Our starting design was an 87-residue minibinder that laid its third and fourth helices across strands, loops and a short helix of its target, deoxyuridine 5'-triphosphate nucleotidohydrolase from Rhodopseudomonas palustris.

The target: MTVAISAAVQQLPHGQGLALPAYQSAHAAGLDLLAAVAPDAPLVLAPGTYALVPTGLTLALPPGYEAQVRPRSGLAARHGVTVLNAPGTIDADYRGEIGVLLINHGSQPFTVRRGERIAQMVVARVARVDLTVAASLETTERGSGGFGSTGR

The starting binder: GEEQLRSEKEYVYRVLDAIAQAKSVKEVLAILDRALAGLGPGDKFARVFIEYLRRQLPYYKDPEEAKEYARSSRQNAEQFFQAILAR

Modelled complex:
């Protein structure tokens, strides 16, 4: 059982009436993001084009956390539609609308309608790292094989 | 290249500043329509962002809400153009 963190979310006027993001199952890693386009103005993505798609949401993550916007596997597999800048990172101090930069790599136009599940958002703890330069790194059970370690 | 991207970003910021002074939603939409008409073929990223704003703002009936959305979109624009520059 994972301990949930709290984060505030605000629905913008164009997002009102849409469901809030929710996990699809008890063990899902991500929350579905819904397109907050107007019902009478669906967005048509021609093949090879991309657009910034609104979600109607802003998010206040606690310090030490980020959110990543990731593709939905179903859109990618069936339509060749994905998130262009995957993973898109939402820092804890970002307060702009969560926008999904959606690209159509498919051969057919794809229509984004209000309420379409266009991406998933994964919230994760982020470690900070202090880097120390080393002359070499210790090997692991996997070895250092990427640099000709076997010699062949 | 980078000078072109900086010019597009500054253009978007000027559009957002103009919207902040608008007195009606109709005026906000007119600003966006003029901004789109003023773009050249090389202004591809500014077009993406201004079209994004143009699609949501007709939903707004209250000019103060429309202006607040535009004001908050400055962070969205900054993130968008930073992502392009990082490529």
């Amino acid at each position: 059982m994972t301990v949930a963190i709290s984060a505030a979310v605000q629905q913008l006027p164009h997002g009102q009436g849409l469901a809030l993001p929710a996990y699809q199952s008890a063990h899902a890693a991500g929350l579905d993001l819904l397109a907050a386009v107007a019902p009478d103005a669906p967005l048509v993505l021609a093949p090879g084009t991309y657009a910034l798609v609104p979600t109607g949401l802003t998010l206040a993550l606690p310090p030490g956390y980020e959110a990543q916007v990731r593709p939905r596997s179903g859109l990618a597999a069936r339509h060749g539609v994905t998130v262009l800048n995957a993973p898109g990172t939402i820092d804890a101090d970002y307060r702009g609308e969560i926008g999904v930069l959606l690209i159509n790599h498919g051969s057919q136009p794809f229509t984004v309608r209000r309420g379409e599940r266009i991406a998933q958002m994964v919230v994760a703890r982020v470690a900070r790292v202090d880097l120390t330069v080393a002359a070499s790194l210790e090997t692991t059970e996997r070895g250092s094989g990427g640099f000709g370690s076997t010699g062949r | 290249g980078e000078e072109q991207l900086r010019s597009e970003k500054e253009y978007v910021y000027r559009v957002l500043d103009a919207i902040a002074q608008a007195k009606s939603v109709k005026e906000v939409l007119a600003i966006l329509d003029r901004a789109l008409a003023g773009l050249g073929p090389g202004d591809k990223f500014a077009r993406v962002f201004i079209e994004y704003l143009r699609r949501q703002l007709p939903y707004y009936k209250d000019p103060e809400e429309a202006k607040e959305y535009a004001r908050s979109s400055r962070q969205n624009a900054e993130q968008f153009f930073q992502a392009i520059l990082a490529r």

Helix 3 ran from the target's Tyr50, past Leu52 and Pro54, to His14. Helix 4 came back alongside it, over the target's Glu97 and Tyr94. Every structure here was modeled, and every verdict on binding was predicted from those models rather than measured.

Each variant was made by substitution in the best binder so far, the incumbent, and compared with it. Only an improvement was carried forward.

## R55I

We begin on helix 3, where R55I replaced an arginine that leaned against the target's Leu43. Predicted affinity went down. The isoleucine reached the target's Val37, Leu43 and Pro54, but binder Phe45 lost the target's Tyr50. A snugger local fit may have come at a cost farther along the helix.

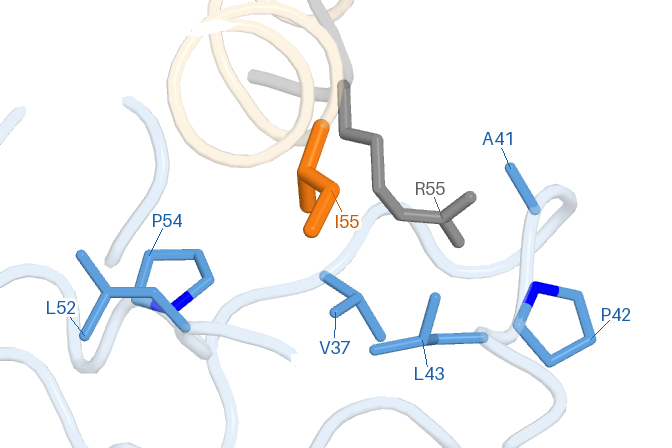
R55I, with the old side chain in gray, the new one in orange, and target residues including Val37, Leu43 and Pro54 in blue. Throughout, dashed lines are the polar contacts of just the one model drawn; the text follows the consensus of the predictions, so the two can differ.

## Q79H

On helix 4, binder Gln79 touched the target's Tyr94 and hydrogen-bonded to the backbone of Thr89. Consider Q79H, which left predicted binding about where it was. Histidine kept both interactions, apparently standing in for the amide.

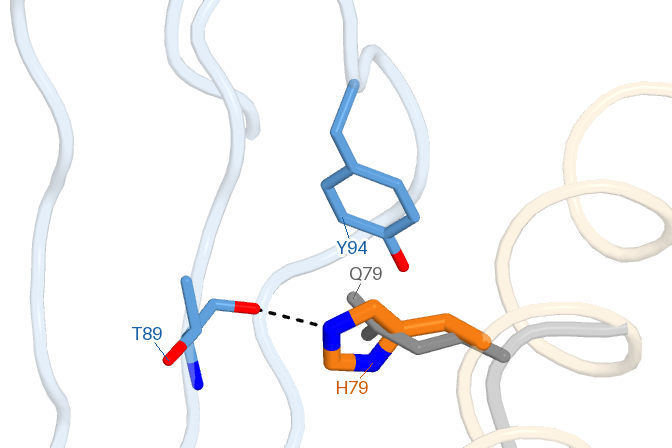
Q79H beside target Thr89 and Tyr94.

## Q75E

A turn earlier, binder Gln75 lay against the target's Tyr94 and Arg95, hydrogen-bonding to the backbone of Arg95 and Gly96. With Q75E, affinity was expected to stay put. Glutamate kept all but the Gly96 bond, which suggested that bond was dispensable.

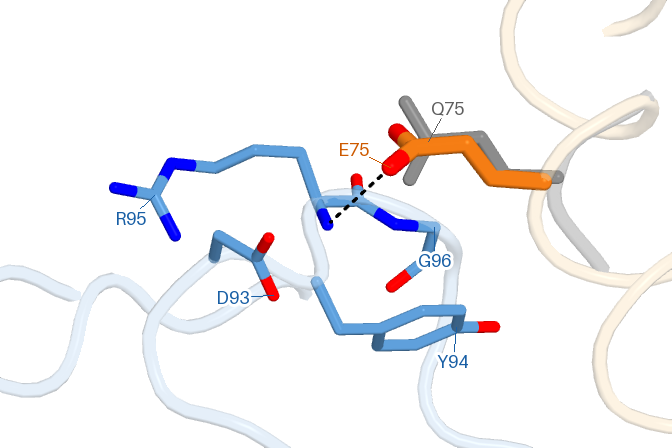
Q75E with target Tyr94, Arg95 and Gly96.

## Y60R and Q75R

This variant put arginine at both Gln75 and Tyr60, a binder loop residue that covered the target's Pro13 and His14 and hydrogen-bonded to the latter. Predicted affinity fell sharply. Arg60 kept the bond but no longer nestled against His14, Arg75 only grazed the target's Tyr94, and binder Tyr69 lost its packing. Either substitution could have been responsible.

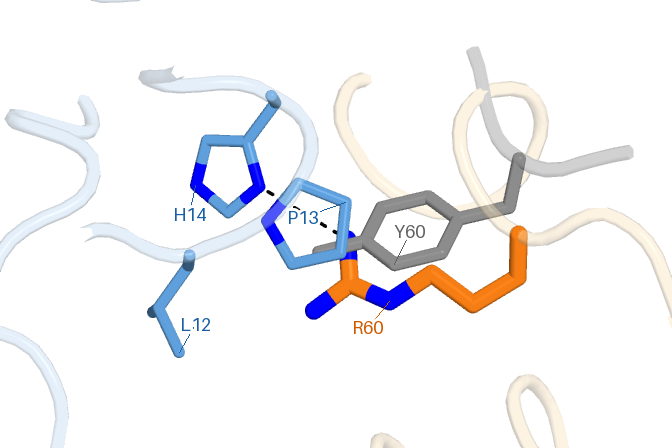
Y60R with target Leu12, Pro13 and His14.

## Y69F and N76D

On helix 4, binder Tyr69 touched the target's Leu12, His14 and Glu97, hydrogen-bonding to the last, while binder Asn76 bonded to the target's Tyr94 and Glu97 backbone. Take Y69F with N76D, which greatly worsened modeled binding. Phe69 made no lasting contact, and Asp76 kept only the backbone bond. A carboxylate so near Glu97 may have been repelled, though the pair could not establish that.

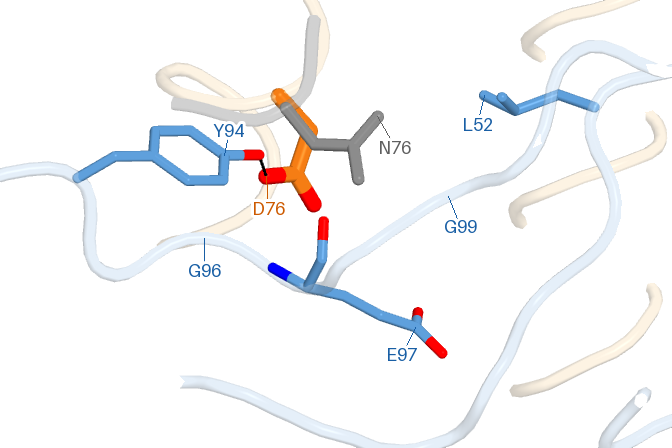
N76D among target Leu52, Tyr94 and Glu97.

## Y60A

Back in the binder's loop, Y60A removed the ring that covered the target's Pro13 and His14. With this substitution, affinity was expected to decrease. Alanine held neither residue, and although binder Glu65 picked up Pro13, that was apparently a poor replacement for tyrosine.

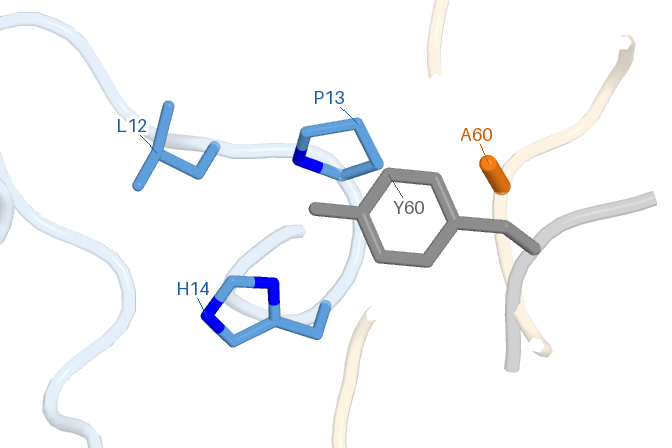
Y60A opposite target Leu12, Pro13 and His14.

## Q79D

Q79D put a shorter, charged side chain where the binder's glutamine met the target's Thr89 and Tyr94. Predicted affinity went up, and this variant became the incumbent. Aspartate itself had no stable partner, but binder Phe80 and Ile84 now reached the target's Tyr50. Helix 4 may have settled differently; the local contacts alone did not explain the gain.

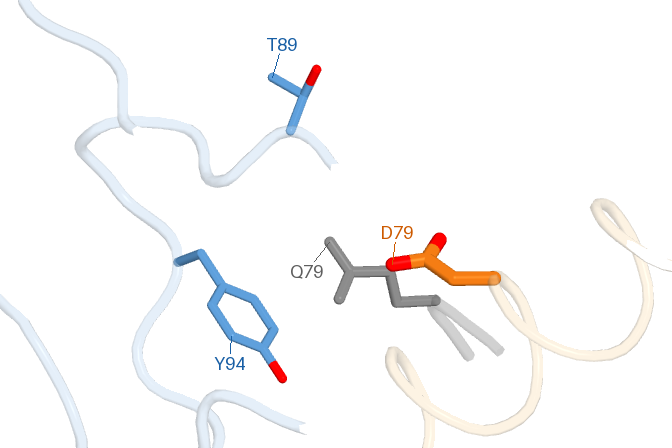
Q79D near target Thr89 and Tyr94.

## V48A and Y52N

On helix 3, binder Val48 touched the target's Tyr50 and Ala51, while binder Tyr52 lay over the target's Leu52 and Pro54 and hydrogen-bonded to Glu97. Consider V48A with Y52N, which worsened predicted binding. Ala48 lost contact, and Asn52 only brushed Leu52 and Pro54. Both probably buried less nonpolar surface, but their shares could not be separated.

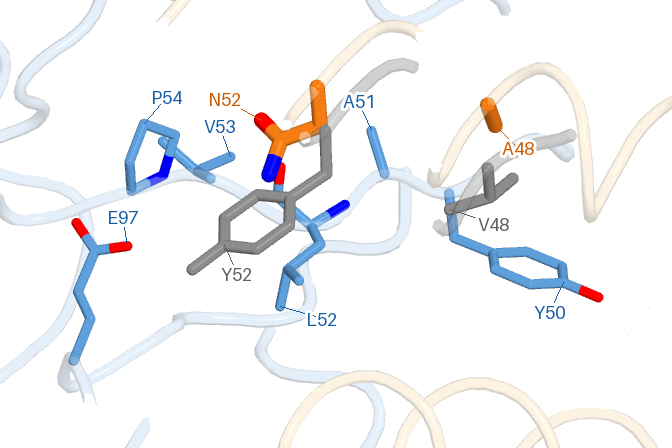
V48A and Y52N with target Tyr50, Leu52, Pro54 and Glu97.

## Y60L

Y60L offered the target's Pro13 and His14 a branched hydrocarbon in place of tyrosine. In that event, affinity was expected to drop steeply. Leucine found no steady hold, and binder Tyr69 lost its packing against the target's Leu12, His14 and Glu97. Hydrophobicity alone seemed insufficient here, perhaps because the two binder tyrosines supported each other.

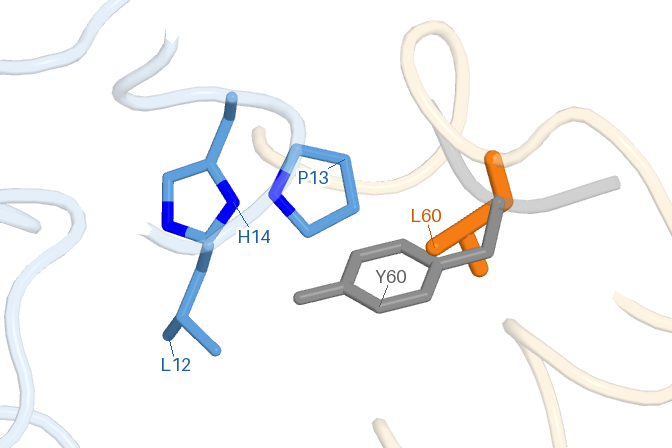
Y60L facing target Leu12, Pro13 and His14.

## Y52M

Y52M replaced the binder tyrosine that spanned the target's Leu52, Pro54 and Glu97. Predicted affinity went far down. Methionine still touched Leu52 and Pro54, but the Glu97 hydrogen bond vanished, and binder Phe80 and Ile84 left the target's Tyr50. A rigid ring with a polar tip probably positioned the binder better than a flexible chain could.

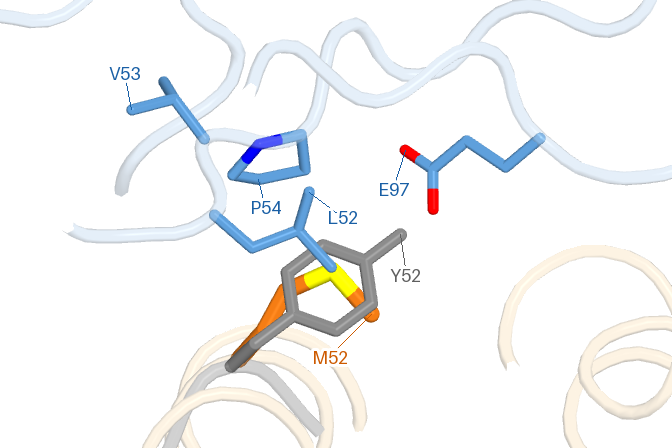
Y52M with target Leu52, Pro54 and Glu97.

## Q56A and Y59F

Late in helix 3, binder Gln56 met the target's His14 and Pro54, and binder Tyr59 met the target's Pro13, His14 and Ala38. Take Q56A with Y59F, which improved computed binding and gave us a new incumbent. Ala56 kept His14, while Phe59 sat among the target's His14, Val37, Ala38 and Arg114. Binder Tyr52 and Arg55 also gained contacts. Shedding polar groups may have let the helix fit more closely, though neither substitution could claim the credit alone.

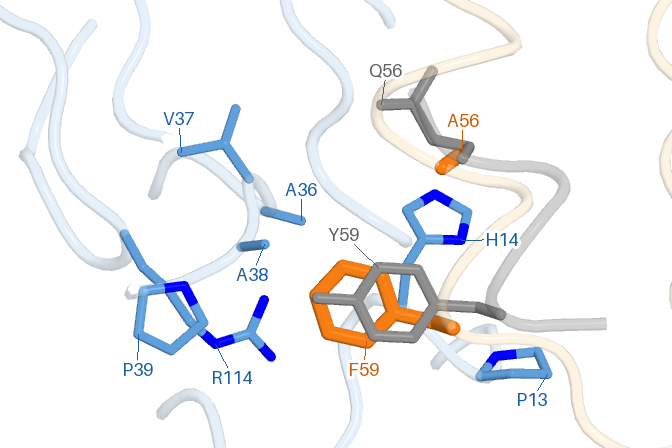
Q56A and Y59F with target His14, Val37, Ala38 and Arg114.

## F59Y and N76M

F59Y restored the hydroxyl on that same ring, and N76M replaced the binder asparagine bonded to the target's Tyr94 and Glu97. With both, affinity was expected to decrease greatly. Tyr59 traded the target's Val37 for Pro39, and Met76 gave up both bonds and touched the target's Leu52. Methionine's bulk may have disturbed helix 4, but the hydroxyl could also have contributed.

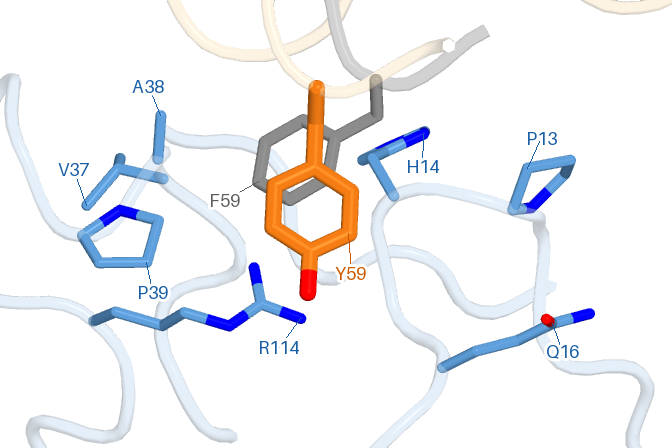
F59Y among target His14, Val37, Pro39 and Arg114.

## N76T

N76T tried a smaller polar residue in place of that doubly bonded asparagine. Predicted affinity stayed about the same. Threonine kept only the bond to the target's Tyr94, while binder Gln75 regained the target's Arg95, possibly offsetting any loss.

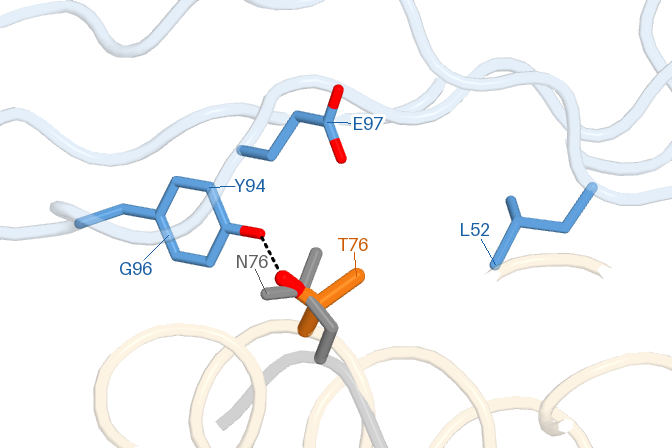
N76T with target Tyr94, Gly96 and Glu97.

## F59D

Binder Phe59 still rested among the target's His14, Val37, Ala38 and Arg114. Consider F59D, which weakened modeled binding. Aspartate formed a salt bridge with Arg114 but lost Val37. The charge pair probably could not repay the loss of the ring's nonpolar surface.

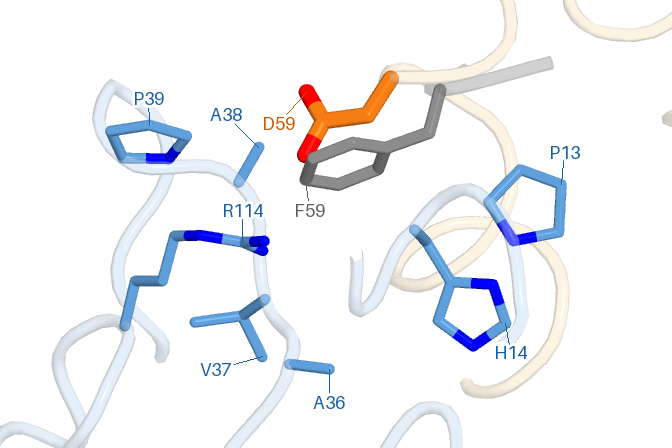
F59D with target His14, Val37, Ala38 and Arg114.

## F45D

At the other end of helix 3, binder Phe45 by now only skimmed the target's Tyr50. With F45D, affinity was expected to increase, and this variant took over as incumbent. Aspartate both touched Tyr50 and hydrogen-bonded to it, and binder Phe80 returned to that ring. A defined polar interaction was plausibly worth more than a mostly idle aromatic group.

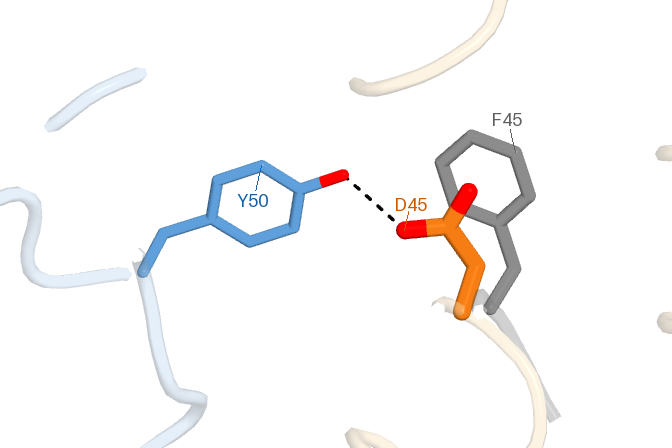
F45D beside target Tyr50.

## F49A

One turn along, F49A removed a binder ring that rested on the target's Leu52. Predicted affinity was essentially unchanged. Alanine made no lasting contact, so the ring seemed expendable, perhaps because binder Tyr52 also covered that leucine.

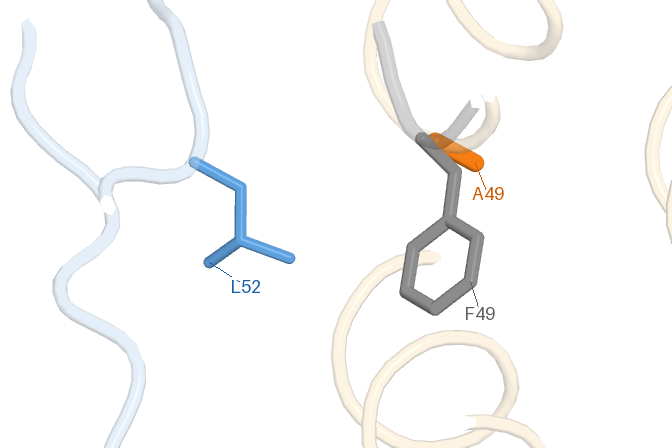
F49A beside target Leu52.

## Y69F

Binder Tyr69 still lay against the target's Leu12, His14 and Glu97, hydrogen-bonding to the glutamate. Now take Y69F by itself, which left computed binding much as it was. Phenylalanine lost the bond but kept all three neighbors, so the ring appeared sufficient. That pointed toward N76D in the earlier pair, although the incumbent had since changed.

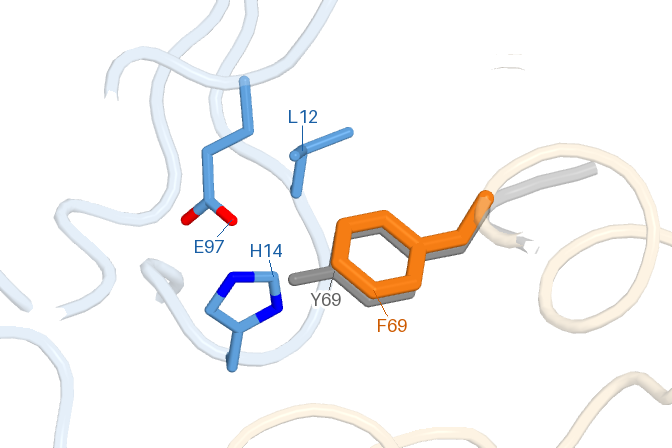
Y69F with target Leu12, His14 and Glu97.

## V48K

On helix 3, binder Val48 touched the target's Tyr50 and Ala51. With V48K, affinity was expected to hold steady. Lysine lost Ala51 but kept Tyr50, presumably using its hydrocarbon stem while its charge stayed in solvent.

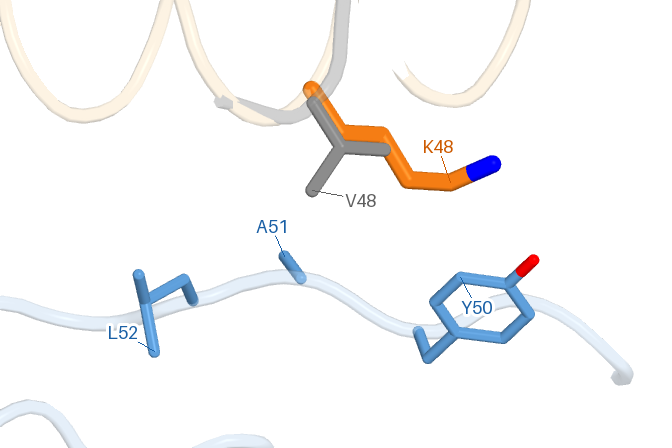
V48K with target Tyr50, Ala51 and Leu52.

## N76A

N76A removed the binder amide that bonded to the target's Tyr94 and Glu97 backbone. Predicted affinity stayed about level. Alanine made neither bond and scarcely reached Tyr94. Any earlier penalty at this position therefore more likely came from charge or bulk than from missing hydrogen bonds.

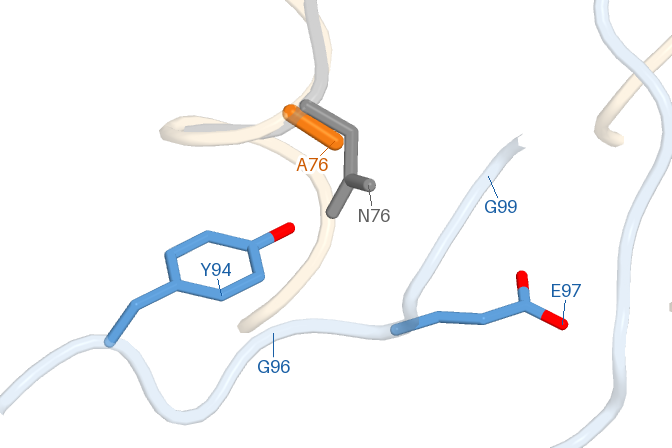
N76A with target Tyr94, Gly96 and Glu97.

## What the predictions favored

The best design carried F45D, Q56A, Y59F and Q79D, and its predicted binding was far better than that of the start, with a confidently modeled interface.

Its sequence: GEEQLRSEKEYVYRVLDAIAQAKSVKEVLAILDRALAGLGPGDKDARVFIEYLRRALPFYKDPEEAKEYARSSRQNAEDFFQAILAR

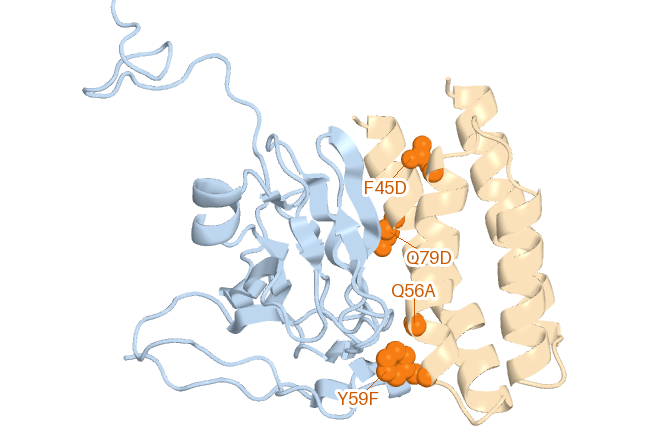
The whole final complex, with the target in pale blue, the binder in pale orange and the side chains that differ from the start as orange spheres.

So what did this target want? Above all, the predictions favored two binder tyrosines: Tyr52, lying over the target's Leu52 and Pro54 and bonding to Glu97, and Tyr60, covering the target's Pro13 and His14. Nearby on the binder, they favored phenylalanine at 59 together with alanine at 56, and preferred arginine to isoleucine at 55. Aspartate suited position 45, where it bonded to the target's Tyr50, and position 79, where its benefit seemed indirect.

Elsewhere the binder had latitude. Position 69 took either tyrosine or phenylalanine, 76 accepted small neutral residues, and 48, 49 and 75 tolerated lysine, alanine and glutamate, respectively. The predictions argued against giving up the rings at 52, 59 and 60, even for a salt bridge or an aliphatic side chain. More tentatively, because these came only in paired substitutions, they argued against arginine at 75 and an acidic or bulky residue at 76.